# Swapping side chains in a nanobody against a Planctomicrobium protein

Our target was the protein required for attachment to host cells, from Planctomicrobium piriforme.

Target sequence: MSYRREPRISNDTWILVADRAHAVVYHSIWPELAKLEPVQSLNHPEGSAHRDDVLTDRPGRFAAPGVPMQSGEPQTDFRHRTANDFAVELVDRLEQGRNNNEFGRLIVVAPPLFLGVLRDRYSAPLAKTIVLELDKELAEASTPEIADHVRQHLAEAVATT

Starting nanobody, numbered sequentially like the target: QVQLQESGGGLVQAGGSLRLSCAASGRTSDIYLMGWFRQAPGKEREFVATVFINIDYPVYADFVKGRFTLSRDNAKNMVYLQMNSLKPEDTAVYYCGAFDIDGYFRHAYAKNYWGQGTQVTVSS

In silico complex, binder last:
Amino acid sequence: MSYRREPRISNDTWILVADRAHAVVYHSIWPELAKLEPVQSLNHPEGSAHRDDVLTDRPGRFAAPGVPMQSGEPQTDFRHRTANDFAVELVDRLEQGRNNNEFGRLIVVAPPLFLGVLRDRYSAPLAKTIVLELDKELAEASTPEIADHVRQHLAEAVATT
Amino acid sequence: QVQLQESGGGLVQAGGSLRLSCAASGRTSDIYLMGWFRQAPGKEREFVATVFINIDYPVYADFVKGRFTLSRDNAKNMVYLQMNSLKPEDTAVYYCGAFDIDGYFRHAYAKNYWGQGTQVTVSS
């Protein structure tokens, strides 16, 4: 090994921007993130189920306006299970990319609760690739806006290190 | 190894101006982010103004709101902070910081370089 550092972690960077129903994976180059290129969009096909399908999917029951059809499960439990299902799909995709050497660094952007759901699912090797987590709702943001949020957070985060 | 030297701090009346300077020397090739941070007594160090070196992209803290301007002299590895319209709440030790491409967000060995700081005191 040279007197310099170990071989560098690849600067190929994936940025997952997700909520419980939609996600986009971007590729960029660390640390400037000058250009974000979409790699893949993922949707949870039943991701909107807590908004529409819960009220209309029961046989022999007419979907009554404003009346939730809860058969022994609170609405919150249904939403958590749907979020967990999508998180499994997203983490599987991230693991696939890691195993294929498609990135060396991972940034995760998600609303606070969904970020927690994702954290519960990471393998230890995947978690070690995470250089940044932003608890932000950026699913509808432009790529320049995503990059600006990331750069702002980096500037803030180094202050206390 | 990178060494940072700040200068330009001092005592100034509210509404006044100061210009801080930071000279970087040593092995700077891996530095991607450089800029100014401050720490008031009893508070955590906070970011003020930084630049992403390779794309010359400045980032400012929200409280700056146009009062401070970061600039660089590329030939001399210098970063400056022009501070205008100073307020008593700007009173702090101001640090120059420089940050390595590999050191951030890993639990092992952050490559963070800090100067010794320069005191800025704004009297009311």
């Amino acid at each position: 090994m040279s007197y310099r550092r170990e071989p560098r972690i690849s600067n190929d960077t994936w940025i997952l921007v997700a909520d419980r129903a939609h996600a986009v994976v971007y590729h960029s180059i660390w640390p400037e993130l000058a250009k974000l290129e979409p790699v893949q969009s993922l949707n949870h096909p039943e991701g909107s189920a807590h908004r529409d399908d819960v009220l209309t999917d029961r046989p022999g029951r007419f979907a009554a306006p404003g009346v939730p059809m809860q058969s022994g499960e609170p609405q919150t439990d249904f939403r958590h299970r749907t979020a967990n299902d999508f998180a499994v799909e997203l983490v599987d995709r991230l693991e696939q990319g890691r195993n294929n050497n498609e990135f060396g660094r991972l940034i995760v952007v998600a609303p606070p609760l969904f970020l927690g759901v994702l954290r519960d699912r990471y393998s230890a090797p995947l978690a070690k690739t995470i250089v940044l987590e932003l608890d932000k709702e950026l699913a509808e943001a432009s790529t320049p806006e995503i990059a600006d949020h990331v750069r702002q957070h980096l500037a803030e985060a180094v202050a206390t290190t | 190894q990178v060494q940072l030297q700040e200068s330009g701090g001092g005592l100034v009346q509210a509404g006044g101006s100061l210009r801080l300077s930071c000279a970087a020397s040593g092995r700077t090739s891996d530095i991607y982010l450089m800029g100014w941070f401050r720490q008031a007594p009893g508070k955590e160090r906070e970011f003020v103004a930084t630049v992403f070196i390779n794309i010359d992209y400045p980032v400012y803290a929200d409280f700056v709101k146009g009062r401070f301007t970061l600039s660089r002299d590329n030939a001399k590895n210098m970063v400056y902070l022009q501070m205008n319209s100073l307020k008593p709440e700007d009173t702090a030790v101001y640090y120059c910081g420089a940050f390595d491409i590999d050191g951030y967000f890993r639990h092992a060995y952050a490559k963070n370089y800090w100067g010794q700081g320069t005191q800025v005191t704004v009297s009311s």

None of these binders was made or assayed; every structure and binding effect is a prediction.

## Candidate 1

We began with I55D in CDR2 and D102G in CDR3. The binder's I55 lay against target E32, and its D102 formed a salt bridge with target R105. The pair was predicted to be harmful. D55 paired with target R151, while G102 held R105 through a backbone hydrogen bond. Perhaps the new bridge could not repay the losses, which included binder Y57's hydrogen bond to target D148.

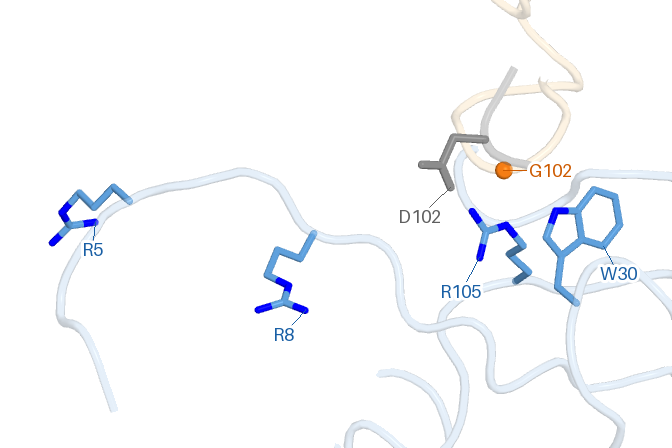
D102G near target R5, R8, W30 and R105, with old side chains gray, new ones orange and target residues blue. In every panel, a dashed line is a polar contact in that particular model; the description keeps to bonds found in a majority of the models.

## Candidate 2

Next came N54G and I101L. In CDR2, N54 hydrogen-bonded to target E32; in CDR3, I101 touched target P31 and bonded through its backbone to W30. This candidate was predicted to bind better and became the parent sequence. L101 kept those contacts and reached target L154, while G54 only grazed E32. Leucine's shape may have suited this hydrophobic patch, though neither swap was tried alone.

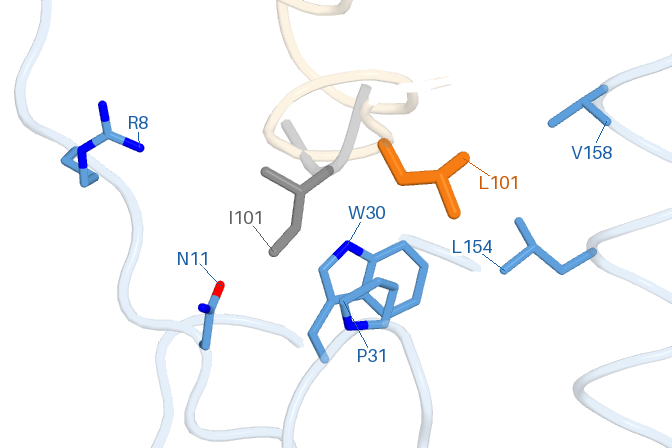
I101L among target W30, P31, L154 and V158.

## Candidate 3

S29D changed a CDR1 residue with no lasting partner, and I55T changed the one resting on target E32. The combination was predicted to be deleterious. D29 stayed unengaged, T55 shifted to target A34, and binder L101 left target L154. Thinner hydrophobic packing was a plausible cause.

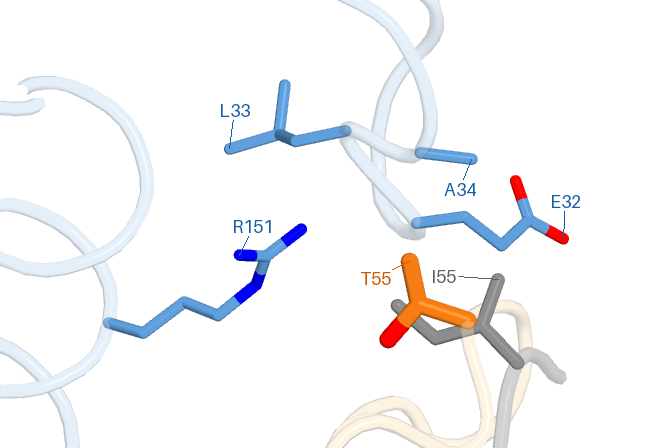
I55T beside target E32, A34 and R151.

## Candidate 4

Within CDR2, I55V shortened the side chain against target E32, and Y57F altered a tyrosine that bonded to target D148 and leaned on R151. Binding was predicted to be far worse. V55 still met E32, but F57 had no stable contact, suggesting that the hydroxyl had helped anchor this loop.

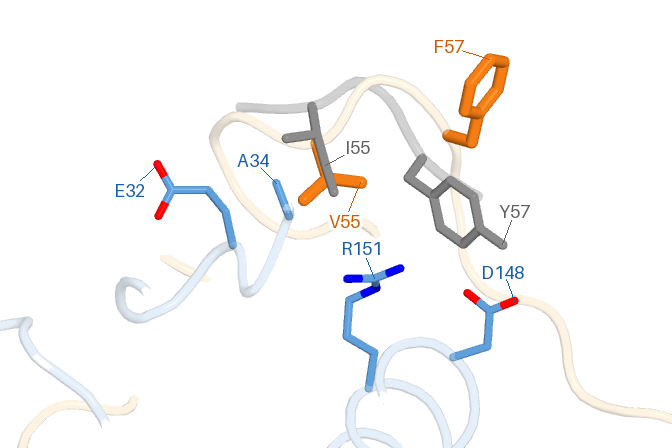
I55V and Y57F with target E32, A34, D148 and R151.

## Candidate 5

Over in CDR3, we had H107L and N112S. H107 had no regular partner, and N112 by now only brushed target T161. These swaps were predicted to be beneficial, and both were carried forward. L107 settled against target W30 and L154, S112 hydrogen-bonded to T161, and the loop gained backbone bonds to target R105 and K128. Both nonpolar burial and hydrogen bonding could have contributed.

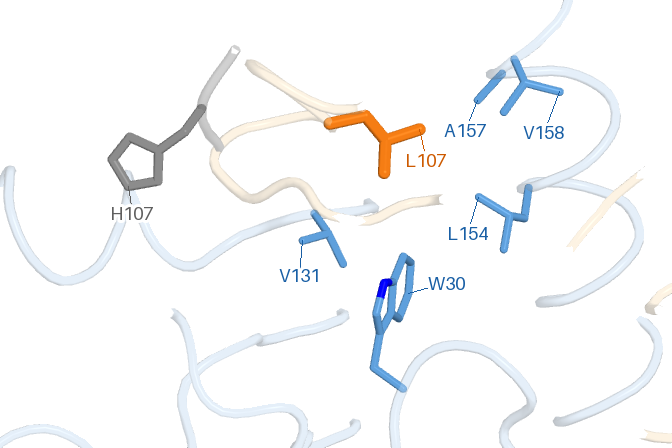
H107L near target W30, V131 and L154, with the old binder overlaid on the new pose.

## Candidate 6

What about D102G with Y104V? In CDR3, D102 paired with target R105, and Y104 rested on target I9. The candidate was predicted to bind worse than the parent sequence. Both new residues made backbone bonds to R105, but binder G103 lost its own, and binder F105 lost its bond to target K128. The loop seemed to have rearranged unfavorably.

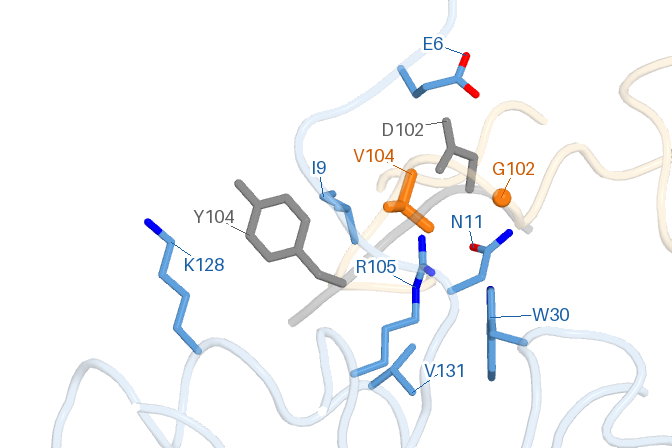
Y104V and D102G near target I9, R105 and K128.

## Candidate 7

Here I55T joined D102G, changing the binder's contacts with target E32 and R105, respectively. The effect was predicted to be very harmful. T55 scarcely reached target A34, and G102 made a backbone bond to R105. CDR3 also lost packing on target I9 and a bond to K128, so both loops had probably loosened.

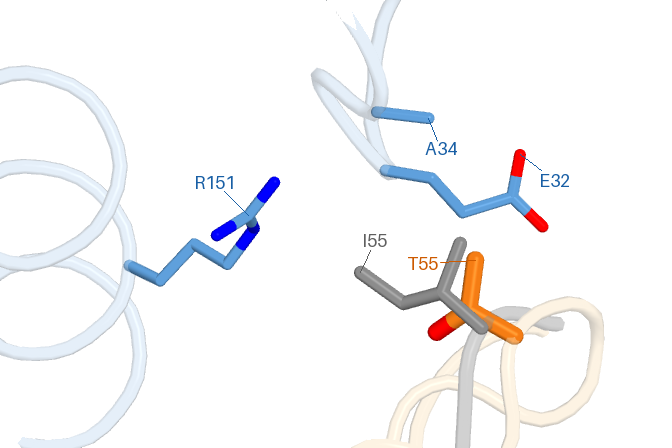
I55T with target E32, A34 and R151.

## Candidate 8

This candidate combined Y32L in CDR1 with L101I and Y104F in CDR3. Y32 touched target P31, L101 met target W30, P31 and L154, and Y104 lay on target I9. It was predicted to bind much worse. L32 kept P31, but I101 lost L154, and F104 merely skimmed target W30 and V131. Backbone bonds to target R105, K128 and I130 also disappeared, suggesting a poorly seated CDR3.

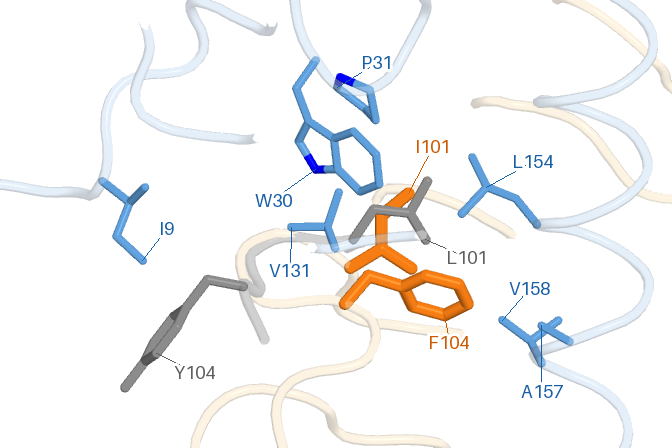
L101I and Y104F among target I9, W30, P31, V131 and L154.

## Candidate 9

Then came Y32M in CDR1, with D102G and F105V in CDR3. Y32 touched target P31, D102 bridged to target R105, and F105 ran along target A127, K128 and I130. The trio was predicted to be helpful and entered the parent sequence. M32 kept P31, G102 made backbone bonds to target I9 and R105, and V105 nestled against target T129 and V131.

Notice that the earlier D102G candidates had lacked that bond to I9. Glycine's flexibility may have paid off only with suitable neighbors, though no single swap could claim the gain.

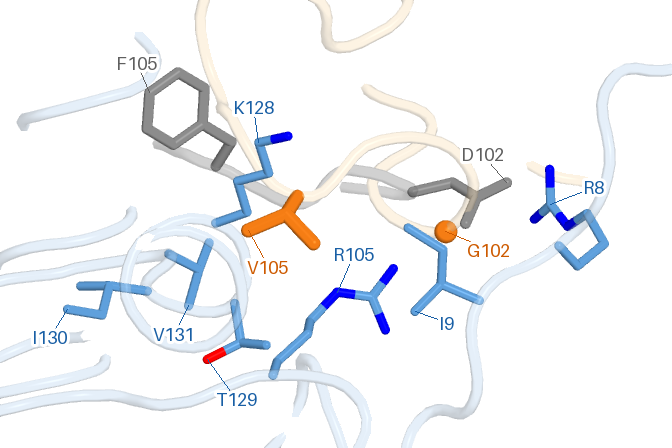
F105V and D102G with target I9, R105, T129 and V131.

## Candidate 10

F52Y changed a CDR2 ring seated among target P31, E32, R151 and L154, while V105L changed the CDR3 residue on target T129 and V131. Together they were predicted to be deleterious. Y52 kept the same neighbors, but L105 moved to target I9. Binder L101 and L107 lost target L154 and V131, respectively, so the larger residues may have disturbed nearby packing.

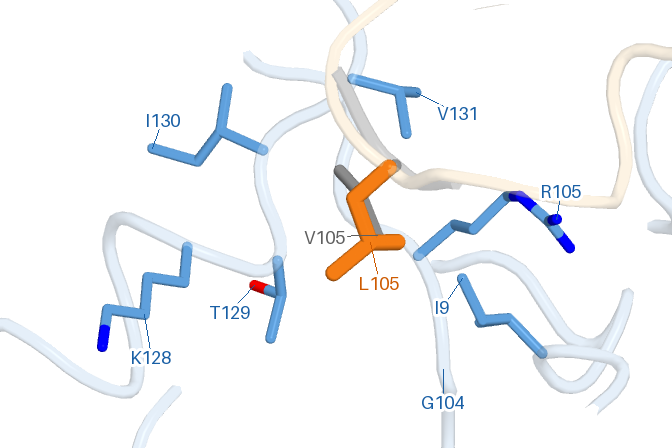
V105L near target I9, T129 and V131.

## Candidate 11

We turned to F52W in CDR2, plus F99N and S112L in CDR3. F52 occupied the site just described, F99 covered target V158, and S112 bonded to target T161. The set was predicted to be strongly deleterious. W52 lost target E32, N99 put a polar amide against nonpolar V158, and L112 touched T161 without the hydrogen bond. Any of these could have been costly.

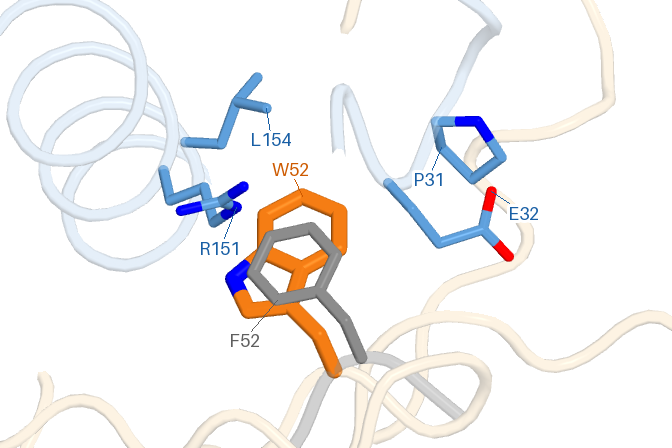
F52W among target P31, E32, R151 and L154.

## Candidate 12

D30S replaced CDR1's salt-bridge partner for target R5, and G54N restored asparagine where CDR2 grazed target E32. The result was predicted to be neutral, and the parent sequence stood. S30 disengaged, while N54 regained its bond to E32. Either the effects canceled or neither mattered much.

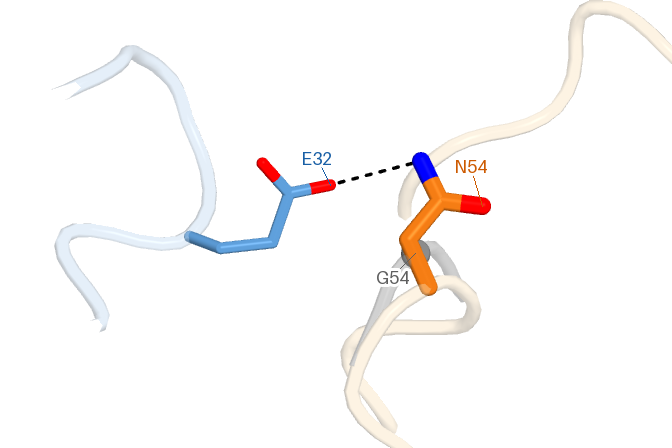
G54N beside target E32.

## Candidate 13

F52Y returned, now with L101I. Both original residues touched target P31 and L154, and L101's backbone bonded to target W30 and R105. This version was predicted to bind worse. Y52 gained a bond to target R151's backbone, but I101 lost R105, and binder V59 left target Q152. Isoleucine, which branches close to the backbone, may have constrained CDR3.

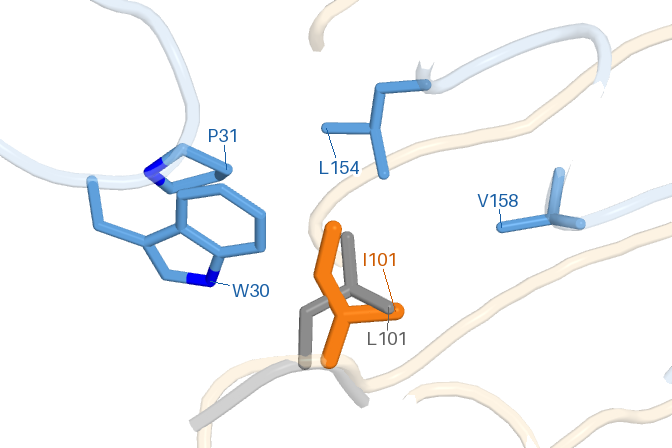
L101I with target W30, P31, L154 and V158.

## Candidate 14

I55D and G103D added acids to CDR2 and CDR3. I55 sat against target E32 and A34, while G103 hovered near target P7, R8, I9 and R105. The swaps were predicted to be harmful. D55 bridged to target R151 and D103 touched P7, but the binder's framework lost contacts with target V158 and A159, and L101 lost its bond to target W30. Those losses apparently outweighed the new charge pair.

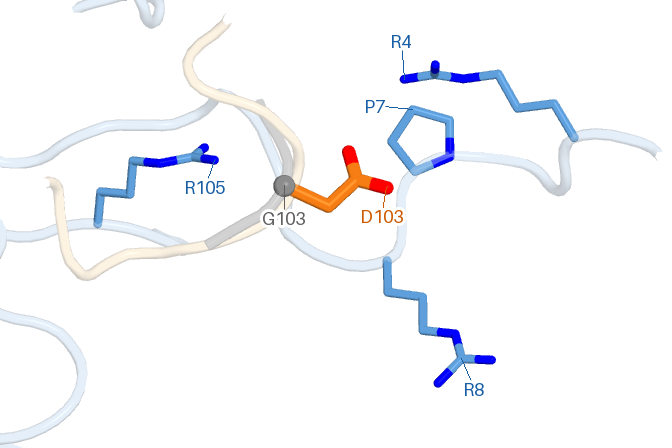
G103D near target R4, P7, R8 and R105.

## Candidate 15

D30Q, Y57R and G103N put a swap in each CDR. D30 paired with target R5, Y57 engaged target D148 and R151, and G103 lay loosely by target R8 and I9. Predicted binding was worse. Q30 disengaged, while N103 touched R8 and bonded to I9's backbone. R57 bridged to D148 but approached the positive R151. That repulsion, and the same losses at target V158, A159 and W30, may have been responsible.

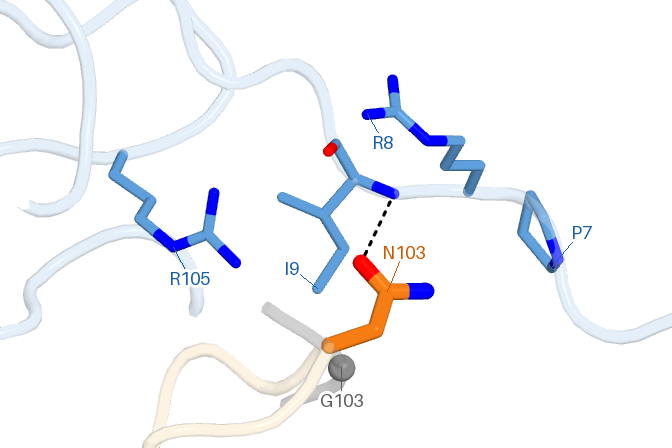
G103N beside target P7, R8, I9 and R105.

## Candidate 16

G102M and K111F both lay in CDR3, where G102 bonded to target I9 and R105 and K111 had no consistent contact. They were predicted to be deleterious. M102 touched target N11 and kept R105 but lost I9, while F111 found no partner. A bulky residue at 102 probably hindered the backbone's approach.

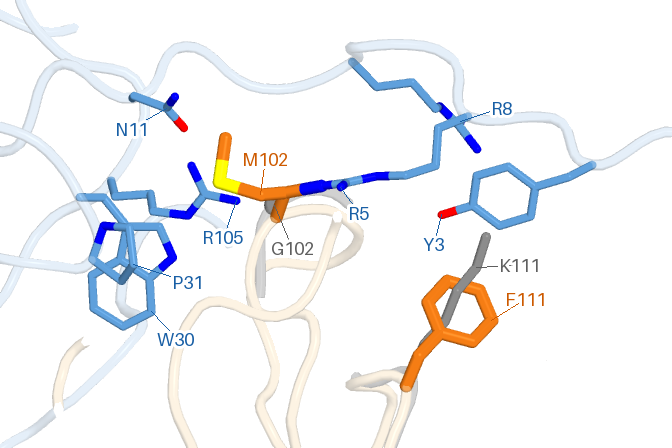
G102M and K111F with target R8, N11, W30 and R105.

## Candidate 17

Y57F in CDR2 came with L101M in CDR3. Y57 engaged target D148 and R151; L101 met target W30, P31, R105 and L154. The candidate was predicted to bind worse. M101 preserved leucine's contacts, and F57 kept R151 but lost D148. The missing hydroxyl was the likeliest explanation, although methionine might also have cost something.

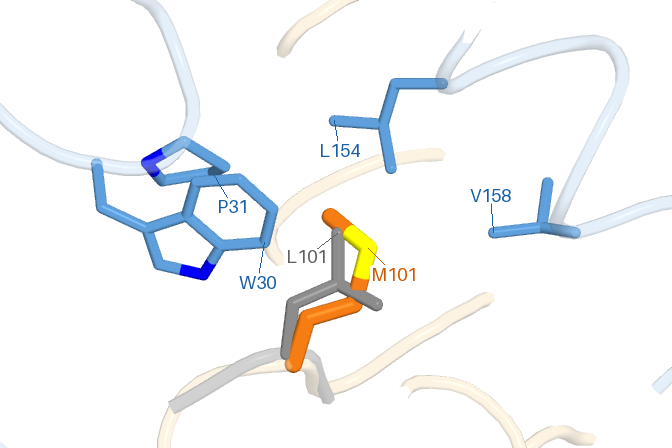
L101M among target W30, P31, L154 and V158.

## What the predictions favored

Candidate 9 was best overall and was predicted to bind far better than the start. It carried Y32M, N54G, I101L, D102G, F105V, H107L and N112S.

Final sequence: QVQLQESGGGLVQAGGSLRLSCAASGRTSDIMLMGWFRQAPGKEREFVATVFIGIDYPVYADFVKGRFTLSRDNAKNMVYLQMNSLKPEDTAVYYCGAFDLGGYVRLAYAKSYWGQGTQVTVSS

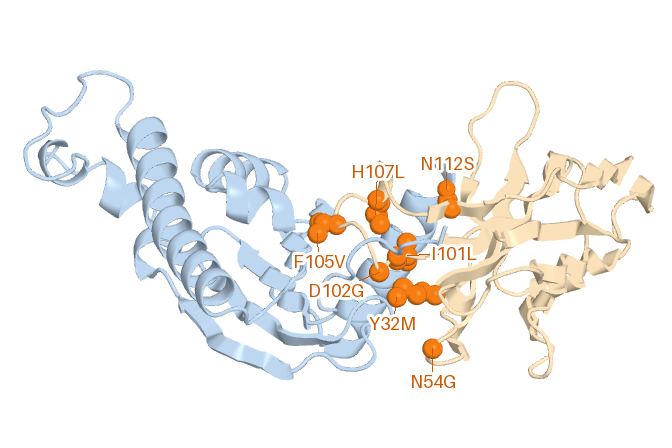
The final complex, with the target pale blue, the binder pale orange and side chains changed from the start as orange spheres.

So what did this target want? The predictions favored a hydrophobic center: binder F52, L101 and L107 around target W30, P31 and L154, with binder M32 alongside and a compact V105 against target T129 and V131. The binder's F99 and framework F37, F47 and W114 covered the target helix from A155 to A159.

Around that center, they favored hydroxyls at binder Y57 and S112 for target D148 and T161, isoleucine at binder 55, and glycines at 102 and 103, the former only in the company of M32 and V105.

They argued against shrinking or charging binder I55, removing Y57's hydroxyl, returning to I101, or enlarging F52 or those glycines, although every such lesson came from combined swaps. New salt bridges brought no predicted gain when existing packing and hydrogen bonds gave way.